# Redesigning a minibinder for a DNA-repair methyltransferase, swap by swap

The target is methylated-DNA--protein-cysteine methyltransferase from Bacillota; the sequence shown may be one domain of it.

Target sequence: MIEYAFYDFEFGILEIGYTNTAVVLLKPVEKIDADNKPSALSDLAFEQVCEYLKGHRKTFDFPYELHGTDFQKKVWDALRRIPYGETRTYKEIAGAVGNPKASRAVGMANNKNPLIIVVPCHRVIGANGNLVGYAGGLDMKKALLELERKEVW

Starting minibinder: MENEFEIYKVKLEDGTADVFLYDLDEGTLYAANIDDDPGQTPEEIVNEVLSDEEAAVIPMNYEELKEYIEDLAKMAEEEGIIEIEKTRVKVER

Modelled complex:
């Protein structure tokens, strides 16, 4: 059974979905559309997201699980290997998952990322450096990249 | 059992095509890159993509698919896309 908690943060409202053992959803939403049930687990996850947004955290150690097809999981695993402060192109990720011609499908899997920030979909950019392909997330994506660029130095 | 498919053949400048094959009955997108063969029938395209063990498999509803295709069309010049052809076909699965 999945429970949901909702938190105000600098980009609006963050929805955290969790089971009794793991976070399974972490995404921005426009409004609270389910029962708000904060827990120790969802509070911990939100605390770590806030620490990351302040530039005080680069890795996450709360329990989480990624659910999807084998292709989606391969893409999300490749995203998790992108170091903090670095970026990759969709084509580079397609190569990393063993299908160099699949860059557009990689973009689709990137857009269906269930755990933003933790699975760093913001670190994938277009070949010419453009922040393309993700409706509703471009301002946040730009802010996260700028945060990480400053903290590398 | 016969499933209805929607085929988006995204023709690329390099002479290949990305095929986004949507199974309307299953709610699943299959994506593969194939040679752009104008002589292939829709049924042949479906069978080629479904037999491709490296094809991307992504569950999604039809509205999500339409949004992705619209976004691709907006970026066509940047992405090296010459044309996007849409076909609908029923194929035994």

Every structure and every binding outcome below is computed, not measured in a laboratory.

## A56V/Y68F

Problem: Is A56V/Y68F predicted to be a gain-of-affinity substitution?

Solution: No, it sharply reduces predicted affinity, so the starting binder remains the working design. A56, on the binder's fourth strand, packs against the target's F71. Y68, on its second helix, rests on the target's M108. The model finds no trustworthy placement for the variant, so its new contacts can't be read. One possible reason is that valine adds bulk where alanine fits closely against F71, but the two swaps aren't separated here.

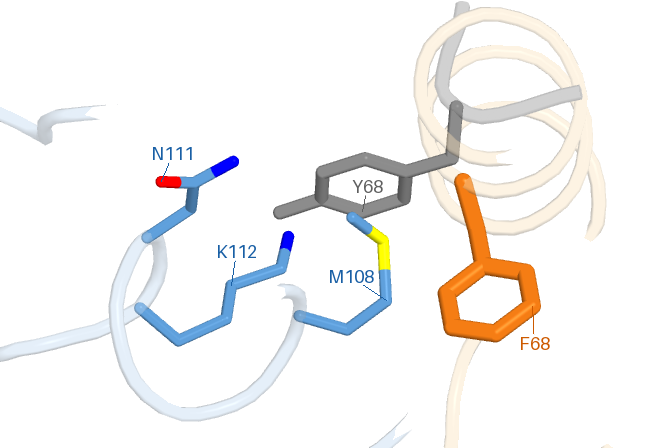
Y68F beside the target's M108, N111 and K112, with the old side chain gray, the new one orange and the target's residues blue. Here and below, any dashes link polar atoms that lie close in one sampled model; a bond that most other predictions lack is treated as absent in the text.

## P59I/M75E

Problem: True or false: the P59I/M75E variant is predicted to outperform the working design in binding the target.

Solution: True, it is predicted to bind better, and both swaps are carried forward. P59, on strand 4, packs on the target's T69, and I59 still does. M75, at the helix 2 end of the interface, packs on the target's V132; E75 makes only light contact with N130 and V132. Nearby, the binder's I58 now also reaches A105, and its M60 reaches K112. Isoleucine's larger greasy surface may help strand 4 settle, though the pair was tested together.

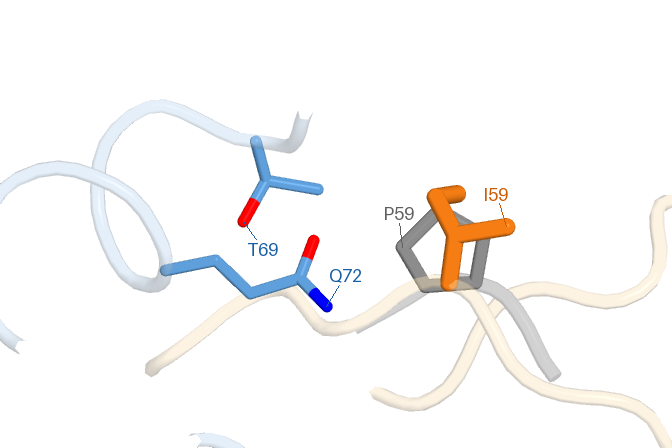
P59I beside the target's T69 and Q72.

## N33D/E79V

Problem: What does N33D/E79V do to predicted binding?

Solution: It weakens predicted binding severely, and the working design stays as it was. N33, on strand 3, packs on the target's K101. E79, in a loop, holds the target's R104 twice, through a backbone hydrogen bond and a salt bridge. The model offers no reliable pose for the variant. Valine has no charge to pair with R104, which may be part of the cost. An acid near K101 looks reasonable on charge alone, so the contacts don't explain what N33D contributes.

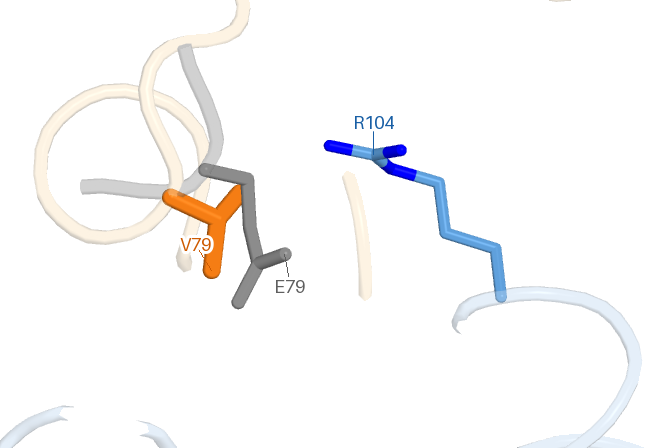
E79V beside the target's R104, with the variant laid onto the earlier design's pose.

## E13S/A56V/I59P/I82G

Problem: Is E13S/A56V/I59P/I82G predicted to be a gain-of-affinity substitution?

Solution: No, predicted affinity falls a long way, and nothing is carried forward. E13 and I82 have no steady contact with the target. A56 packs on F71 and I59 on T69, both from strand 4, and I59P restores the starting residue. Again the variant can't be placed with confidence. The extra bulk of valine against F71 is a plausible cause, but four swaps changed at once and none can be singled out.

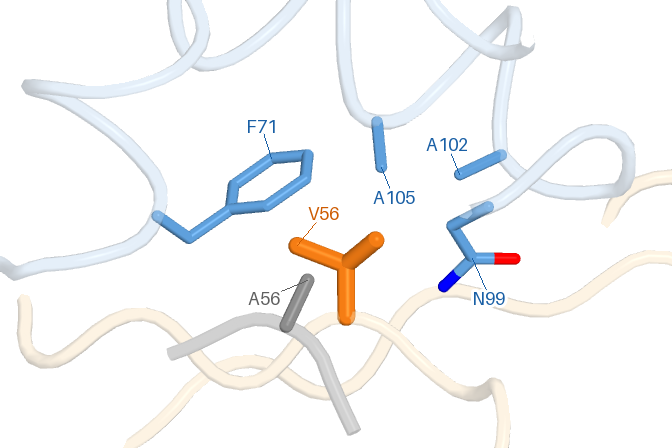
A56V beside the target's F71, N99, A102 and A105.

## L12F/F20H/A56N/E64V

Problem: True or false: the L12F/F20H/A56N/E64V variant is predicted to outperform the working design.

Solution: False, it is predicted to underperform by a wide margin, so the working design is kept. L12 only grazes the target's R104, while F20 packs on R104 and M108. A56 sits on F71, and E64, on helix 2, forms a salt bridge with K112. The variant's pose is too uncertain to show what replaces these contacts. Valine can't supply the negative charge that pairs with K112, a likely loss among several possible ones.

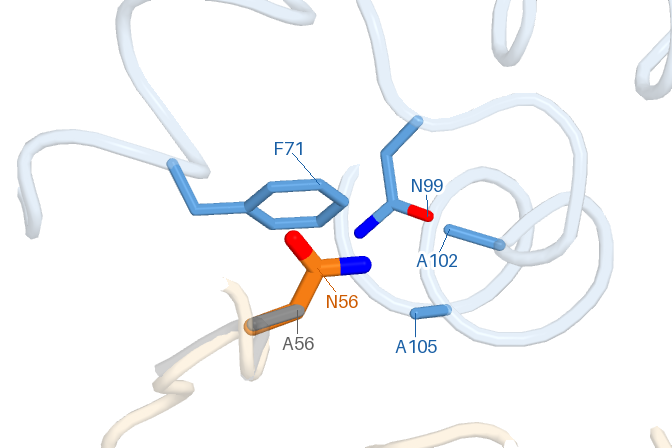
A56N beside the target's F71, N99, A102 and A105, with the variant laid onto the earlier design's pose.

## I58L/I59Q/I81K

Problem: What does I58L/I59Q/I81K do to predicted binding?

Solution: It weakens it greatly, and the working design is unchanged. I58 is a broad strand 4 contact, covering the target's F71, Q72, A105 and M108. Its neighbor I59 packs on T69, and I81, in a loop, brushes R104. No dependable pose emerges for the variant. Glutamine puts a polar group where isoleucine made a greasy contact, which may hurt, but the trial can't divide the blame.

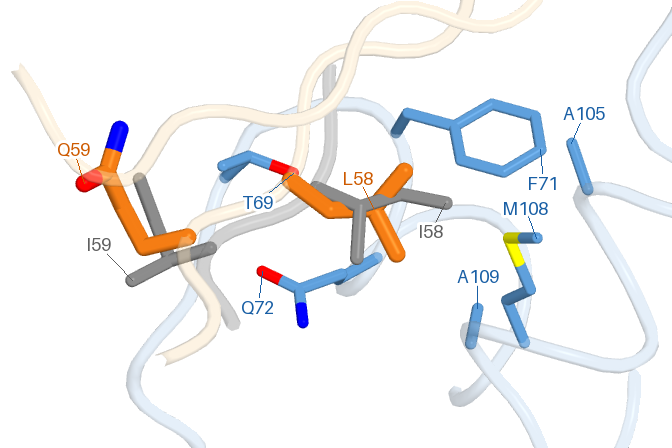
I58L and I59Q beside the target's T69, F71, Q72, A105, M108 and A109, with the variant laid onto the earlier design's pose.

## Y68F/A76G/E77M/E78D

Problem: Is Y68F/A76G/E77M/E78D predicted to be a gain-of-affinity substitution?

Solution: Yes, predicted affinity improves, and all four swaps join the working design. Y68 had a side-chain hydrogen bond to the backbone of the target's R104; F68 loses it but still packs on G107 and M108. E78 gives up a hydrogen bond to N128, and E79 loses its salt bridge with R104 while keeping its backbone hydrogen bond. G76 gains light contact with G126 and A127. The largest gain is at M77: E77 had no steady contact, whereas M77 packs on Y90, R104 and G107 and adds a backbone hydrogen bond to R104. That new greasy contact may outweigh the losses.

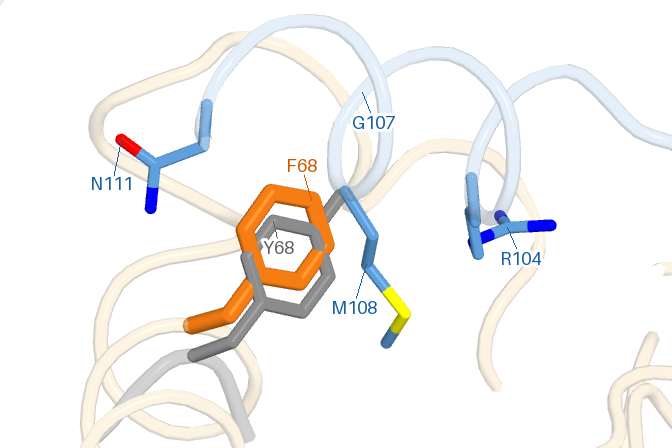
Y68F beside the target's R104, G107, M108 and N111.

## V57H/I59S/M60W

Problem: True or false: the V57H/I59S/M60W variant is predicted to outperform the working design.

Solution: False, it is predicted to bind far less well, and the working design stands. V57 packs on the target's T69 and gives it a backbone hydrogen bond. I59 packs on T69 too, and M60 lies on M108 and K112. The model can't place the variant reliably. Serine is smaller and more polar than isoleucine, so it may cover T69 poorly, though the other two swaps could matter as much.

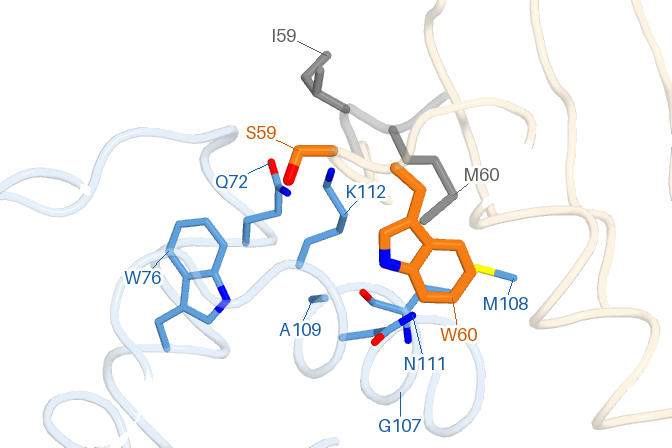
I59S and M60W beside the target's Q72, W76, G107, M108, A109, N111 and K112, with the variant laid onto the earlier design's pose.

## E75L/G76Q/E79Q

Problem: What does E75L/G76Q/E79Q do to predicted binding?

Solution: It weakens it heavily, so none of the three is kept. E75 had a hydrogen bond to the target's Y90; L75 packs on G107 and M108 instead. Q76 trades one set of light contacts for another, and Q79 loses the backbone hydrogen bond to R104. The whole binder also shifts. It gains a salt bridge from D52 to K101, a backbone-to-backbone hydrogen bond between N33 and K101, and packing of F20 on A105. In return, F20 and L29 leave M108, and V57 loses its backbone hydrogen bond to T69. The new contacts apparently don't repay the old ones.

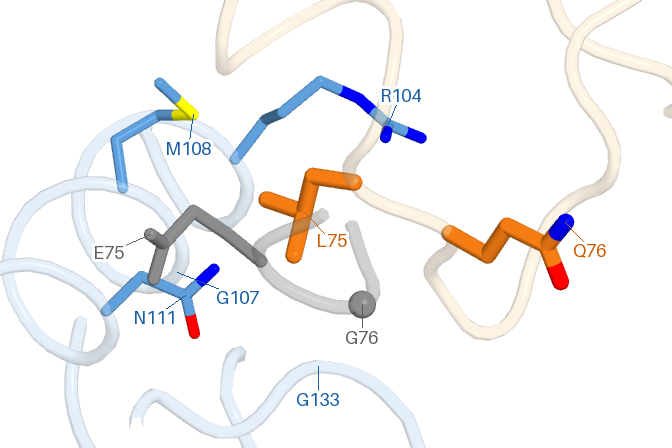
E75L and G76Q beside the target's R104, G107, M108, N111 and G133, with the old binder laid onto the new pose.

## T16Q/E64W/L65D

Problem: Is T16Q/E64W/L65D predicted to be a gain-of-affinity substitution?

Solution: No, predicted affinity drops sharply, and the working design is retained. Q16 turns a light touch on the target's K101 into a hydrogen bond. W64, however, loses E64's salt bridge and packing with K112 and only skims M108, while D65 loses L65's slight contact with M108. Elsewhere L72 gains G107 and E75 gains V132, but E79's backbone hydrogen bond to R104 disappears. Removing the charge opposite K112 is a reasonable suspect, not a proven one.

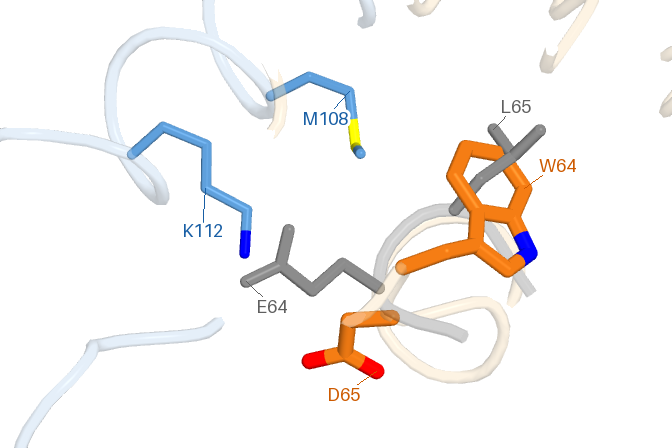
E64W and L65D beside the target's M108 and K112.

## L12S/L65F/L72E

Problem: True or false: the L12S/L65F/L72E variant is predicted to outperform the working design.

Solution: False, it is predicted to be much the weaker binder, and the working design doesn't change. L12 touches the target's R104 lightly, L65 does the same to M108, and L72 packs on R104 from helix 2. The variant has no pose worth interpreting. A glutamate near an arginine should be attractive on charge alone, so the known contacts leave this result unexplained.

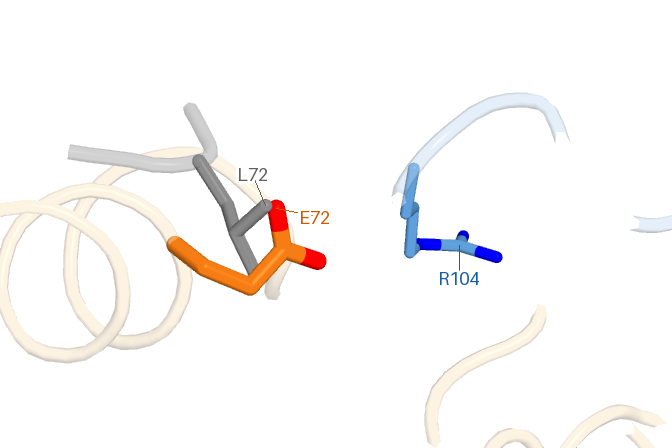
L72E beside the target's R104, with the variant laid onto the earlier design's pose.

## V10L/V57K/N61T

Problem: What does V10L/V57K/N61T do to predicted binding?

Solution: It strengthens predicted binding, and all three swaps are carried forward. K57 keeps V57's packing on the target's T69 and its backbone hydrogen bond there. L10 gains a faint touch on R104, and position 61 has no steady contact before or after. Next door, I59 picks up a backbone hydrogen bond to Q72, while L72 stops packing on R104. These changes are small and mixed, so they don't clearly explain the gain.

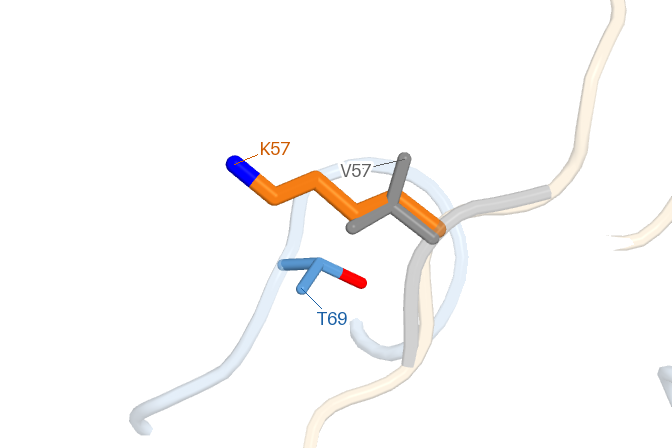
V57K beside the target's T69.

## N33Y/I59Q/E64S/G76A

Problem: Is N33Y/I59Q/E64S/G76A predicted to be a gain-of-affinity substitution?

Solution: No, it cuts predicted affinity deeply, and the working design remains. N33 packs on the target's K101, I59 packs on T69 and bonds through its backbone to Q72, and E64 pairs with K112. G76 barely meets V132. With no firm pose for the variant, their replacements can't be judged directly. Serine lacks the charge to hold K112, which probably contributes alongside whatever the other swaps do.

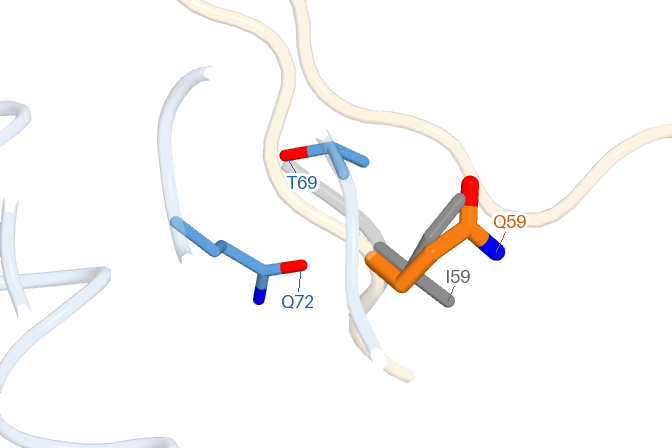
I59Q beside the target's T69 and Q72.

## L10Q/M60Y

Problem: True or false: the L10Q/M60Y variant is predicted to outperform the working design.

Solution: False, it is predicted to fall far short, and neither swap is kept. Locally both look helpful: Q10 forms a hydrogen bond with the target's R104, and Y60 keeps M60's packing on M108 and K112 while its side chain bonds to M108's backbone. L72 also packs on R104 again. But three backbone hydrogen bonds vanish, from I59 to Q72 and from M77 and E79 to R104. Losing them may cost more than the new polar contacts return.

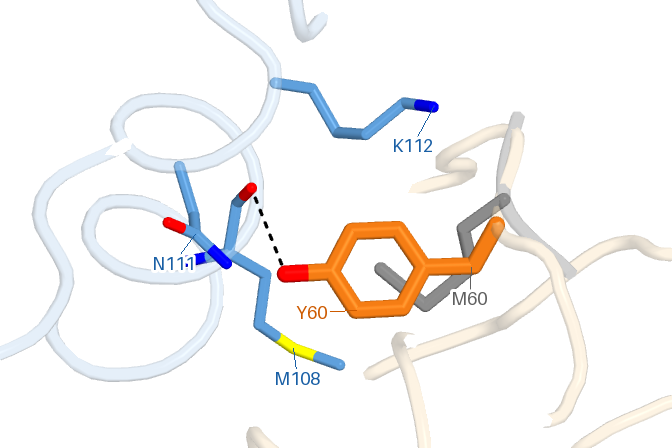
M60Y beside the target's M108, N111 and K112.

## D18W/E75V/I81E

Problem: What does D18W/E75V/I81E do to predicted binding?

Solution: It weakens it drastically, leaving the working design in place. D18, on strand 2, forms a salt bridge with the target's R104. E75's side chain bonds to the backbone of G133, and I81 packs on R104. The variant's pose is unreliable. Tryptophan can't replace aspartate's charge opposite R104, a likely part of the loss, though all three positions changed together.

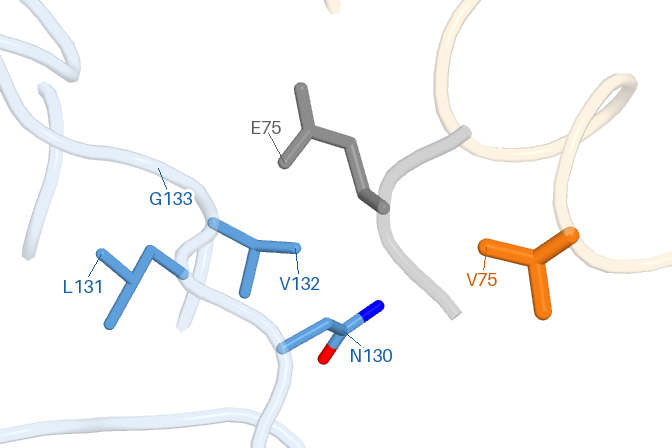
E75V beside the target's N130, L131, V132 and G133, with the variant laid onto the earlier design's pose.

## A56E/E75W/E79Q

Problem: Is A56E/E75W/E79Q predicted to be a gain-of-affinity substitution?

Solution: No, predicted affinity is far lower, and the working design is kept. The swaps affect A56's packing on the target's F71, E75's side-chain hydrogen bond to G133's backbone, and E79's backbone hydrogen bond to R104. The model gives no settled arrangement for the variant. Glutamate is larger than alanine and charged, so it may sit badly against F71, but the other swaps may share the blame.

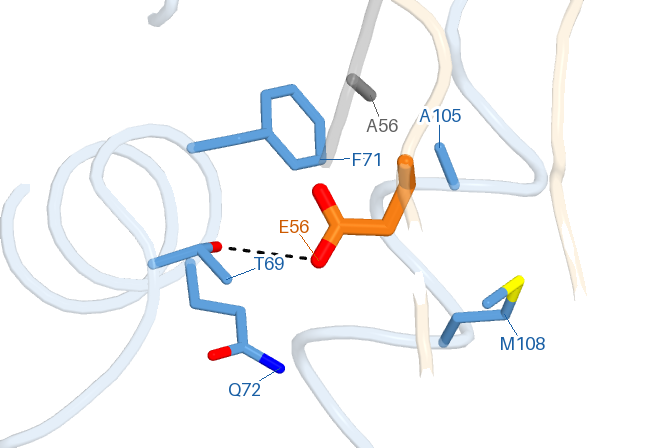
A56E beside the target's T69, F71, Q72, A105 and M108.

## I58L/I59F/E75R

Problem: True or false: the I58L/I59F/E75R variant is predicted to outperform the working design.

Solution: False, it is predicted to underperform, plainly but not drastically, and the working design holds. L58 still packs on the target's F71, Q72 and M108 but exchanges A105 for A109. F59 keeps T69 and the backbone hydrogen bond to Q72, and adds G68. R75 packs on V132 but loses E75's hydrogen bond to G133. M77 also loses its packing and backbone hydrogen bond to R104. Retaining a greasy strand 4 may limit the damage, while the losses around R75 and M77 may account for the decline.

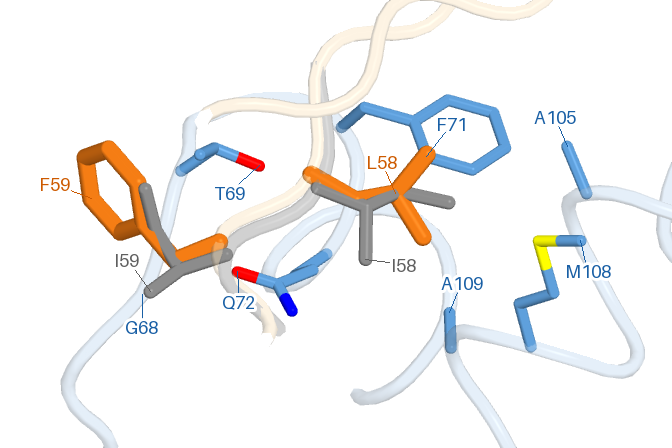
I58L and I59F beside the target's G68, T69, F71, Q72, A105, M108 and A109.

## A31M/N33D/K57F/K74I

Problem: What does A31M/N33D/K57F/K74I do to predicted binding?

Solution: It weakens it severely, and the working design is unchanged. A31 lightly touches the target's A105, N33 packs on K101, K57 packs on T69 with a backbone hydrogen bond, and K74 brushes V132. No believable pose shows what becomes of them. Methionine may be too bulky for A31's place near A105, but the four swaps can't be told apart.

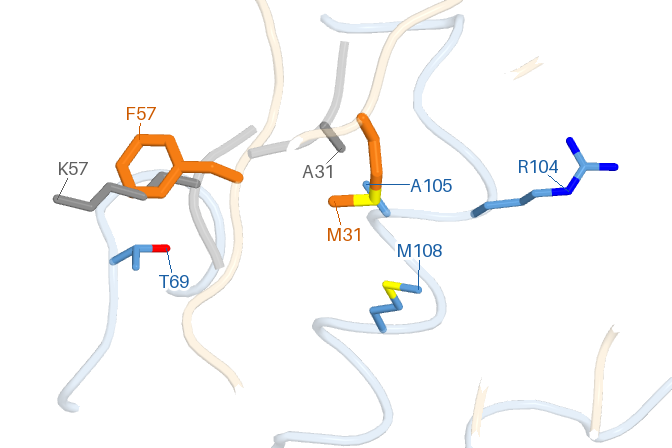
A31M and K57F beside the target's T69, R104, A105 and M108.

## The best design

The overall best is the working design that came out of V10L/V57K/N61T. It also carries P59I, M75E, Y68F, A76G, E77M and E78D, and its predicted binding is far stronger than the starting binder's.

Final sequence: MENEFEIYKLKLEDGTADVFLYDLDEGTLYAANIDDDPGQTPEEIVNEVLSDEEAAKIIMTYEELKEFIEDLAKEGMDEGIIEIEKTRVKVER

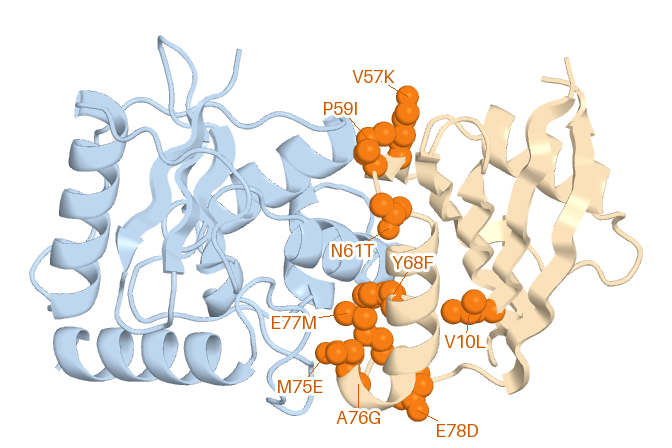
The complete final complex, with the target pale blue, the binder pale orange and the side chains that differ from the start shown as orange spheres.

## What this target wants from a binder

The predictions favor a greasy center with charges placed around it. The target's M108 is covered by the binder's F20, L29, I58, M60, L65 and F68. At 68, both tyrosine and phenylalanine appear in successful designs. Tyrosine or tryptophan at 60 appears only in weaker variants, even though tyrosine keeps the local packing.

On strand 4, the predictions favor a small alanine at 56, against F71: valine, asparagine and glutamate all appear only in failures, always with other swaps. Position 59 favors isoleucine, with glutamine and serine best avoided. Position 57 accepts valine or lysine, perhaps because its backbone does much of the work at T69.

Acids suit the target's basic residues: D18 opposite R104 and E64 opposite K112. No replacement tried at either position came with a gain. R104 also takes backbone hydrogen bonds from M77 and E79, so loop shape probably matters as well as side chains. M77 adds useful greasy contact. Glutamate is the favored choice at 75, where leucine, valine, tryptophan and arginine all appear in weaker variants. Asparagine at 33, near K101, is also best left alone.

Most of these lessons come from swaps made together, so they are leads rather than rules. The safest reading is to protect the strand 4 packing, the paired charges and the backbone bonds to R104, and to distrust a new contact that costs any of them.